User: The target is an Ig-like domain-containing protein from hard ticks (Ixodidae), possibly just one domain: MVSEDRGSCRTPPLILPRASPAVTVVLTEGASADLPCDLGPRSDPAVKVWWHRADDPTTPLYTLDPPPGRRGNLMQARHSVAEPLRGRAHFSAVRRPALLSISSLRYEDHGLYVCNVEYKHGSRRSYDVELHIIGERRSRCC
The starting nanobody is: DVQLQASGGGSVQAGGSLRLSCVASQNIFSFSSVGWYRQVPGSQRERVALIIRRLIVYAGSVEGRFTISRDNAKNSIYLQMNNLKPEDSAVYYCRAVREEIYWGQGTQVTVSS

Predicted complex (target, then binder):
Amino acid sequence: MVSEDRGSCRTPPLILPRASPAVTVVLTEGASADLPCDLGPRSDPAVKVWWHRADDPTTPLYTLDPPPGRRGNLMQARHSVAEPLRGRAHFSAVRRPALLSISSLRYEDHGLYVCNVEYKHGSRRSYDVELHIIGERRSRCC
Amino acid sequence: DVQLQASGGGSVQAGGSLRLSCVASQNIFSFSSVGWYRQVPGSQRERVALIIRRLIVYAGSVEGRFTISRDNAKNSIYLQMNNLKPEDSAVYYCRAVREEIYWGQGTQVTVSS
Repeated sequence: MVSEDRGSCRTPPLILPRASPAVTVVLTEGASADLPCDLGPRSDPAVKVWWHRADDPTTPLYTLDPPPGRRGNLMQARHSVAEPLRGRAHFSAVRRPALLSISSLRYEDHGLYVCNVEYKHGSRRSYDVELHIIGERRSRCC
Repeated sequence: DVQLQASGGGSVQAGGSLRLSCVASQNIFSFSSVGWYRQVPGSQRERVALIIRRLIVYAGSVEGRFTISRDNAKNSIYLQMNNLKPEDSAVYYCRAVREEIYWGQGTQVTVSS
């Protein structure tokens, strides 16, 4: 844990839009997490899904993106997994809610995650998940 | 055994201010997250303000009007609510997260036109 009064490690407050009800998951290091994402009604099928940390929205962690001729069929989508999660994560769109499974949880996985869902006509929804990791390690702020 | 006692609610006219307090029975820095949620009857609790490690998060509807803070010496979490609007009327709950999620009993805020 790092004191914020030292002045070199401050993070500006984030303003999140009103989204679907937030979900909170509390787990220990080394465990596996299932982070839910609401894909919405079947009558309006999702065409793209991606995950990012709330404070880093331009860096996707996991993307499910169907080929151009298969929009609306997430079962045939390409899975793109970023380095922090590579080899440890899988997103399944088979069930409701859809689940991002992350194995071998690390202290650094702790945080607020956003699942974004894009629909055919360009509308979007987001779903927030708080992932809390109980562990011994504390990283220095800087 | 974690107990959270919320207080500071009440009735106020639009444009007014209130400060909510939540006293924890244990060291406030032992929690991975502390925050304030609110609920109107018939709706789910919604996040208002959250401190999660070094990150502070506000709902867009309260941006610039509400400020969350904590005081380790008093084991307390605060929500300063300024420029209150009728749509801010709700029961406000403090919440803390550690090995599980702990909720306070809630305090009613009523903002009249």
How does it sit?

Model: All structures and outcomes here come from comparing computer predictions, not from measurements. With each chain numbered sequentially, the binder's CDR2 runs along the target's Pro13 to Leu16 loop, pairing backbone to backbone. Binder Arg47 and Arg95 form salt bridges with target Glu130, on a neighbouring strand.

User: Binder Tyr58 rests on target Pro13 and Ile15, with backbone hydrogen bonds to Leu14 and Leu16. Is phenylalanine in its place predicted to lose affinity?

Model: Yes, a great deal, and no reliable pose emerges. The contacts don't explain why removing a hydroxyl costs so much.

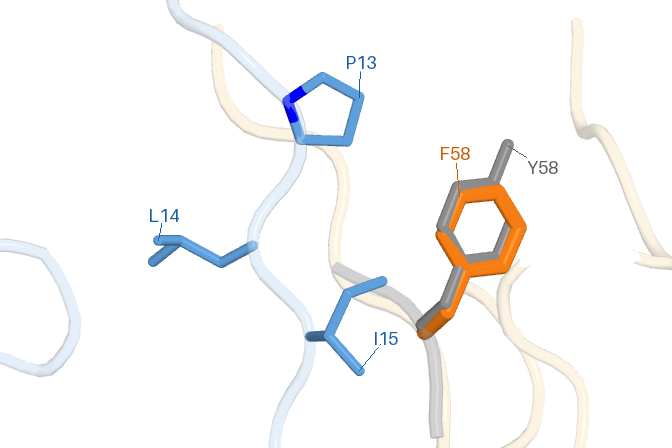
Phenylalanine (orange) in place of Tyr58 (gray), overlaid on the parent's pose beside target Pro13, Leu14 and Ile15 (blue). Only one of the repeated predictions is pictured each time, with dashes for its possible hydrogen bonds; a bond that most other predictions lack is treated as absent in the text.

User: Binder Ile52 touches target Gly111 and His132. With leucine there, would predicted binding get stronger?

Model: Yes, and this variant becomes the parent for further swaps. Leucine meets target His110, Gly111 and Leu112, while binder Arg53 gains hydrogen bonds to the target backbone at Tyr107 and Ile133. Branching farther from the backbone may let the loop settle better.

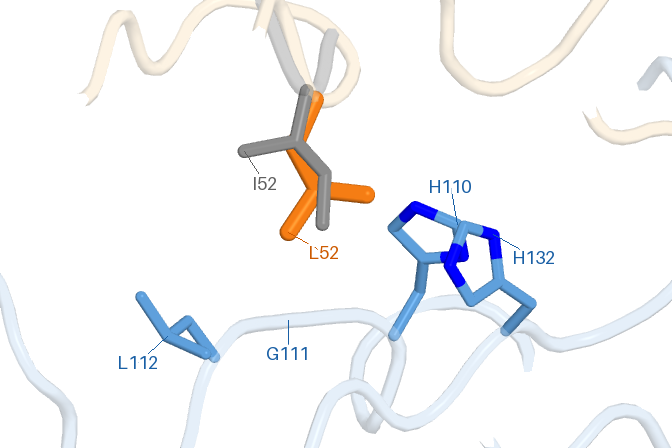
Leucine in place of Ile52, with target His110, Gly111, Leu112 and His132.

User: Is predicted binding lost with isoleucine back in place of Leu52, plus serine in place of Val57, which touches target Leu16 and Leu112?

Model: Yes, it declines sharply, leaving no dependable pose. A small polar serine probably suits those leucines poorly, but the swaps aren't separated.

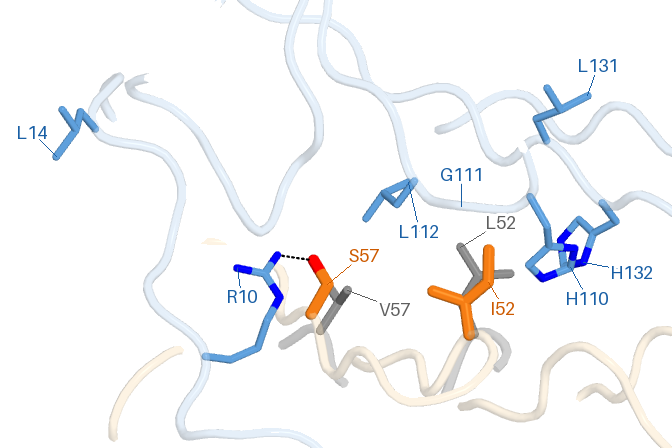
Isoleucine at 52 and serine at 57, near target Leu14, Gly111 and Leu112.

User: Binder Leu55 lies against target Leu14. Does alanine there improve modelled binding?

Model: No, it makes it worse. The pose shifts, and alanine touches target Asp55 instead. A methyl group is probably too small to preserve the hydrophobic packing.

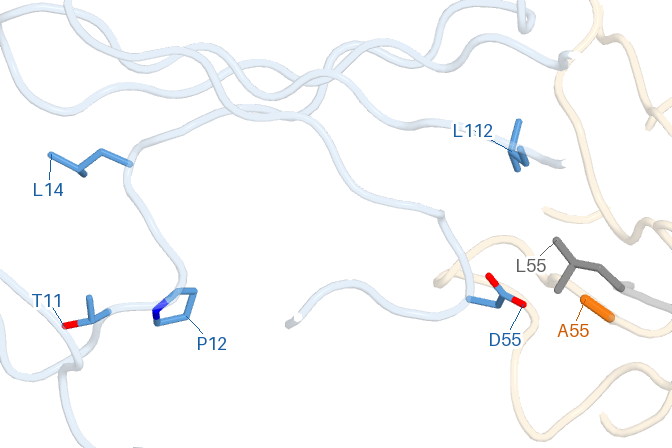
Alanine in place of Leu55, with target Leu14 and Asp55.

User: Binder Arg53 hydrogen-bonds to target Tyr107, His110 and Ile133, and Arg95 engages Thr24 and Glu130. Are glycine at 53 and proline at 95 together expected to harm or help?

Model: They are very harmful in the prediction, which finds no convincing pose. Two polar anchors disappear and proline may distort the strand, so neither swap can be blamed alone.

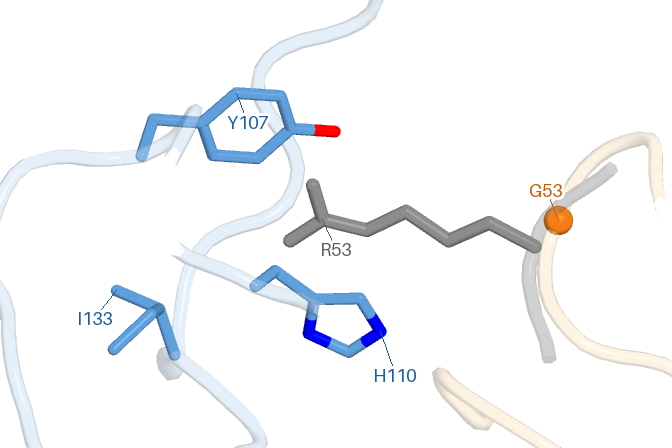
Glycine in place of Arg53, overlaid on the parent's pose near target Tyr107, His110 and Ile133.

User: Binder Phe31 has no consistent target contact, and Tyr58 still lies on target Pro13 and Ile15. How does a variant with arginine at 31 and phenylalanine at 58 fare?

Model: It is predicted to fare better and becomes the parent. Phe58 keeps tyrosine's contacts, while Arg31 makes no lasting ones. Binder Ser33 takes over Ser32's hydrogen bond to target His132, and binder Glu99 reaches target Ile134. The hydroxyl at 58 looks dispensable in this setting, but the contacts don't reveal which swap brings the gain.

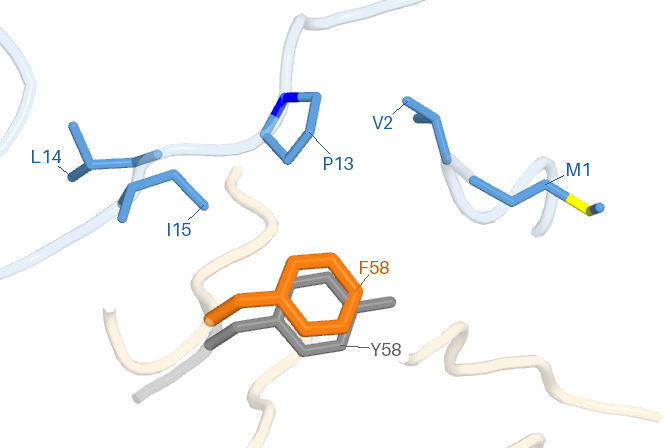
Phenylalanine in place of Tyr58, with target Pro13, Leu14 and Ile15.

User: Binder Val97, in CDR3, leans on target His132. Does serine there lose predicted affinity?

Model: Yes, heavily. The binder takes a different pose, with serine touching target Thr24 and hydrogen-bonding to Glu130. That new bond apparently cannot replace nonpolar packing against the histidine ring.

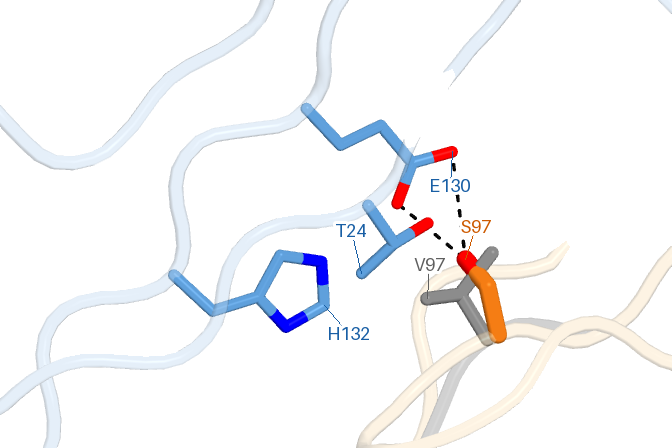
Serine in place of Val97, with the parent overlaid on the variant's pose near target Thr24, Glu130 and His132.

User: With tryptophan in place of Phe58, which covers target Pro13 and Ile15, would computed binding strengthen?

Model: No, it would weaken. Tryptophan keeps the backbone bonds and Pro13 but loses Ile15. The pose shifts, and binder Tyr37 and Arg47 release target Glu130. The larger ring may fit awkwardly in this parent.

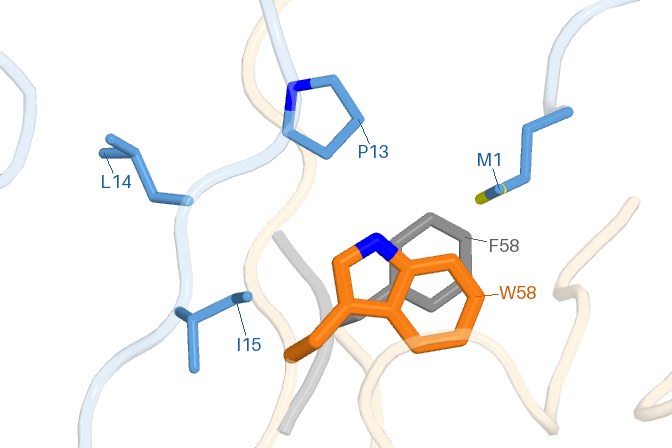
Tryptophan in place of Phe58, with target Pro13, Leu14 and Ile15.

User: Binder Val57 sits among target Leu14, Leu16 and Leu112. Is predicted binding lost with phenylalanine there?

Model: No, it's gained, and this is the new parent. The ring keeps all three leucines and adds target Ala54, probably filling the hydrophobic patch more fully. Binder Tyr37 and Arg47 lose target Glu130 here too, so those links seem expendable, while binder Glu46 gains target Ala19.

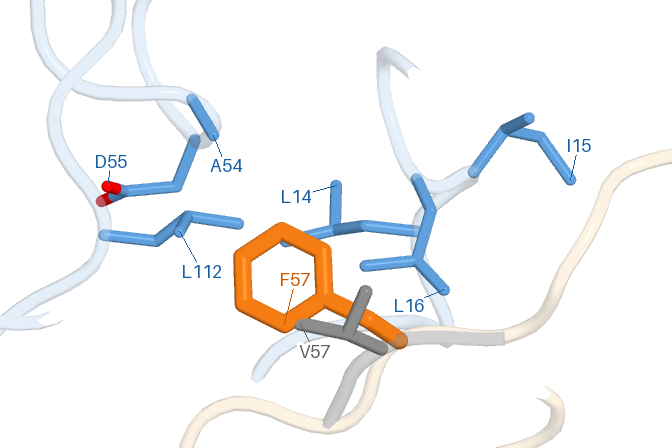
Phenylalanine in place of Val57, with target Leu14, Leu16, Ala54 and Leu112.

User: Binder Phe58 now rests on target Pro13, still bonded to the loop's backbone. Does leucine there improve predicted binding?

Model: No, it's roughly neutral, so the parent stays. Leucine makes the same contacts, suggesting that an aromatic ring is optional.

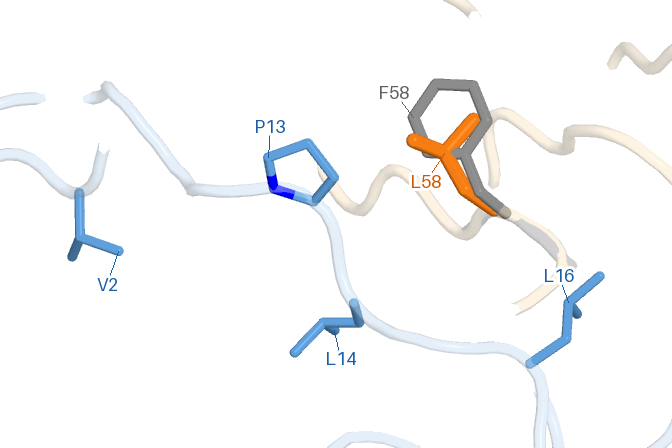
Leucine in place of Phe58, with target Pro13, Leu14 and Leu16.

User: Binder Leu52 touches target Gly111 and Leu112. Is phenylalanine there harmful or helpful?

Model: Harmful, by prediction. The ring reaches target His110, Glu130 and His132 but leaves Leu112, and binder Arg47 loses its bonds to the target backbone at Arg18 and Ala19. The extra bulk may nudge the binder out of place.

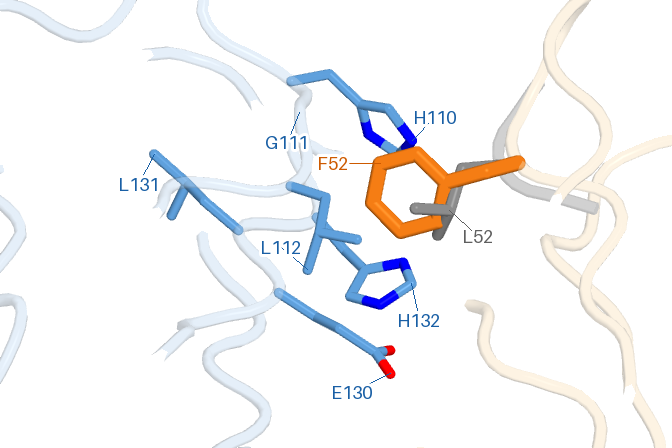
Phenylalanine in place of Leu52, with target His110, Gly111, Leu112, Glu130 and His132.

User: Binder Ile56 pairs backbones with target Leu14, and Phe58 rests on Pro13. How do tyrosine at 56 and tryptophan at 58 fare together?

Model: About equally in the prediction, and neither is kept. Tyrosine touches target Arg10 and Pro13, and tryptophan covers Pro13 and Ile15. The backbone pairing survives and may matter more than these additions. Tryptophan's effect evidently depends on its surroundings.

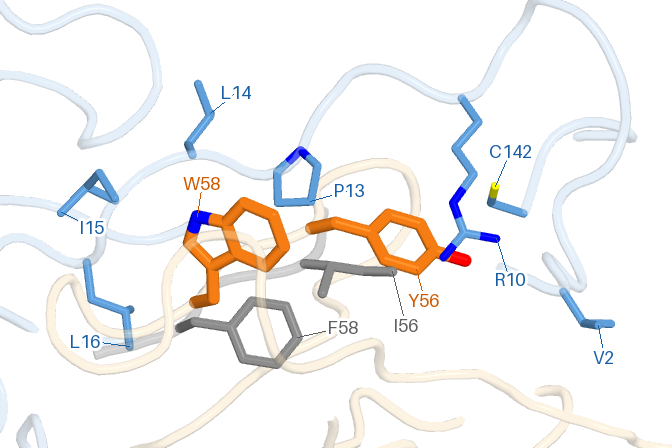
Tyrosine at 56 and tryptophan at 58, with target Arg10, Pro13, Leu14 and Ile15.

User: Does serine in place of Arg53, which bonds to target Tyr107, His110 and Ile133, lose modelled affinity?

Model: Yes, affinity is expected to drop. Position 53 bonds to target Glu136 and Ser139 instead. Serine probably lacks the reach and the multiple hydrogen-bond donors to span arginine's partners.

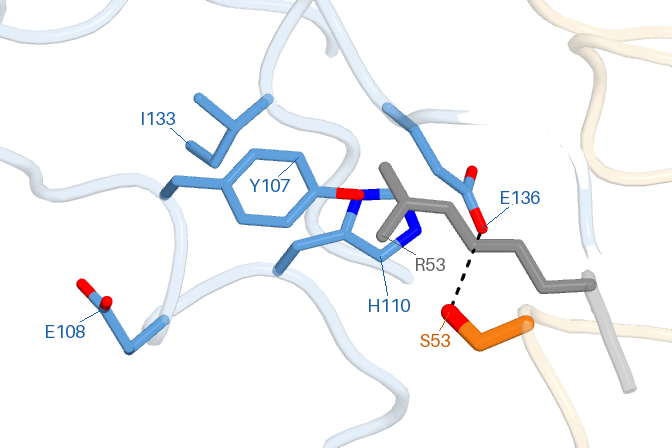
Serine in place of Arg53, with target Tyr107, His110, Ile133 and Glu136.

User: With valine in place of that same Arg53, and tyrosine in place of Ile101, which touches target Thr24, would predicted binding get stronger?

Model: No, it would weaken greatly, with no trustworthy pose. Valine's side chain cannot hydrogen-bond, which fits the other losses at 53, though tyrosine may contribute.

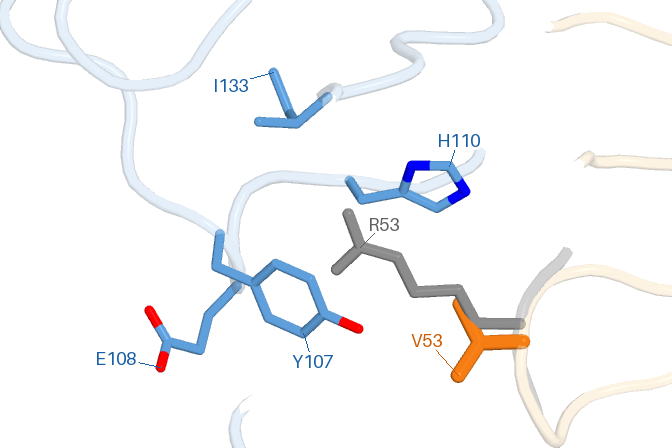
Valine in place of Arg53, overlaid on the parent's pose near target Tyr107, His110 and Ile133.

User: Binder Leu55 now touches target Thr11 and Asp55, and Phe58 rests on Pro13. Is predicted binding lost with isoleucine at 55 and glycine at 58?

Model: Yes, it declines. Isoleucine touches target Leu14 and Asp55, while glycine keeps the backbone bonds but loses Pro13. Lost packing and a floppier backbone are plausible causes, though either swap could be responsible.

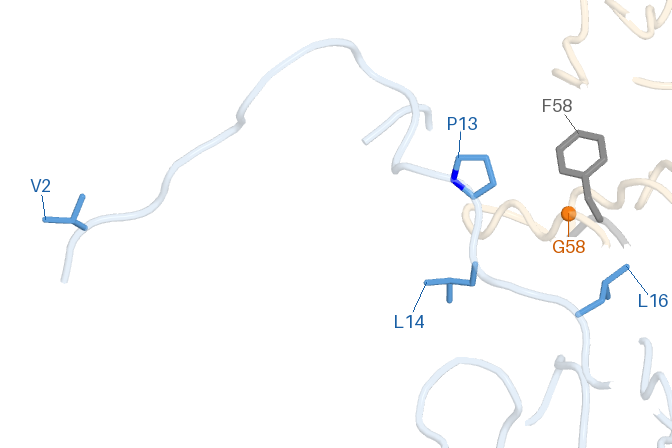
Glycine in place of Phe58, with target Pro13, Leu14 and Leu16.

User: Which design comes out best?

Model: The one carrying Arg31, Leu52, Phe57 and Phe58, which has a confidently modelled interface and is predicted to bind far better than the start: DVQLQASGGGSVQAGGSLRLSCVASQNIFSRSSVGWYRQVPGSQRERVALILRRLIFFAGSVEGRFTISRDNAKNSIYLQMNNLKPEDSAVYYCRAVREEIYWGQGTQVTVSS

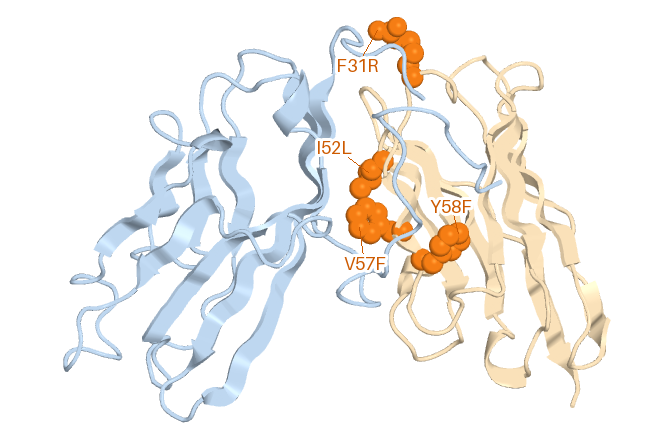
The final complex, with the target pale blue, the binder pale orange and the changed side chains as orange spheres.

User: So what does this target want from a binder?

Model: The predictions favor a CDR2 whose positions 56 and 58 pair with the target backbone at Leu14 and Leu16. They favor phenylalanine at 57 in the target's leucine patch, leucine at 52 against Gly111 and Leu112, and leucine at 55. At 58, phenylalanine or leucine covers target Pro13, though this position is sensitive to context.

Around that core, they favor arginine at 53 for target Tyr107, His110 and Ile133, and valine at 97 against His132. Binder Arg47 and Arg95 retain salt bridges to target Asp128 and Glu130, respectively, though neither is changed alone.

They disfavor shortening 53 or 55, serine at 97 and an aromatic ring at 52. Extra bulk helps most clearly at 57, where the target offers hydrophobic surface to meet it.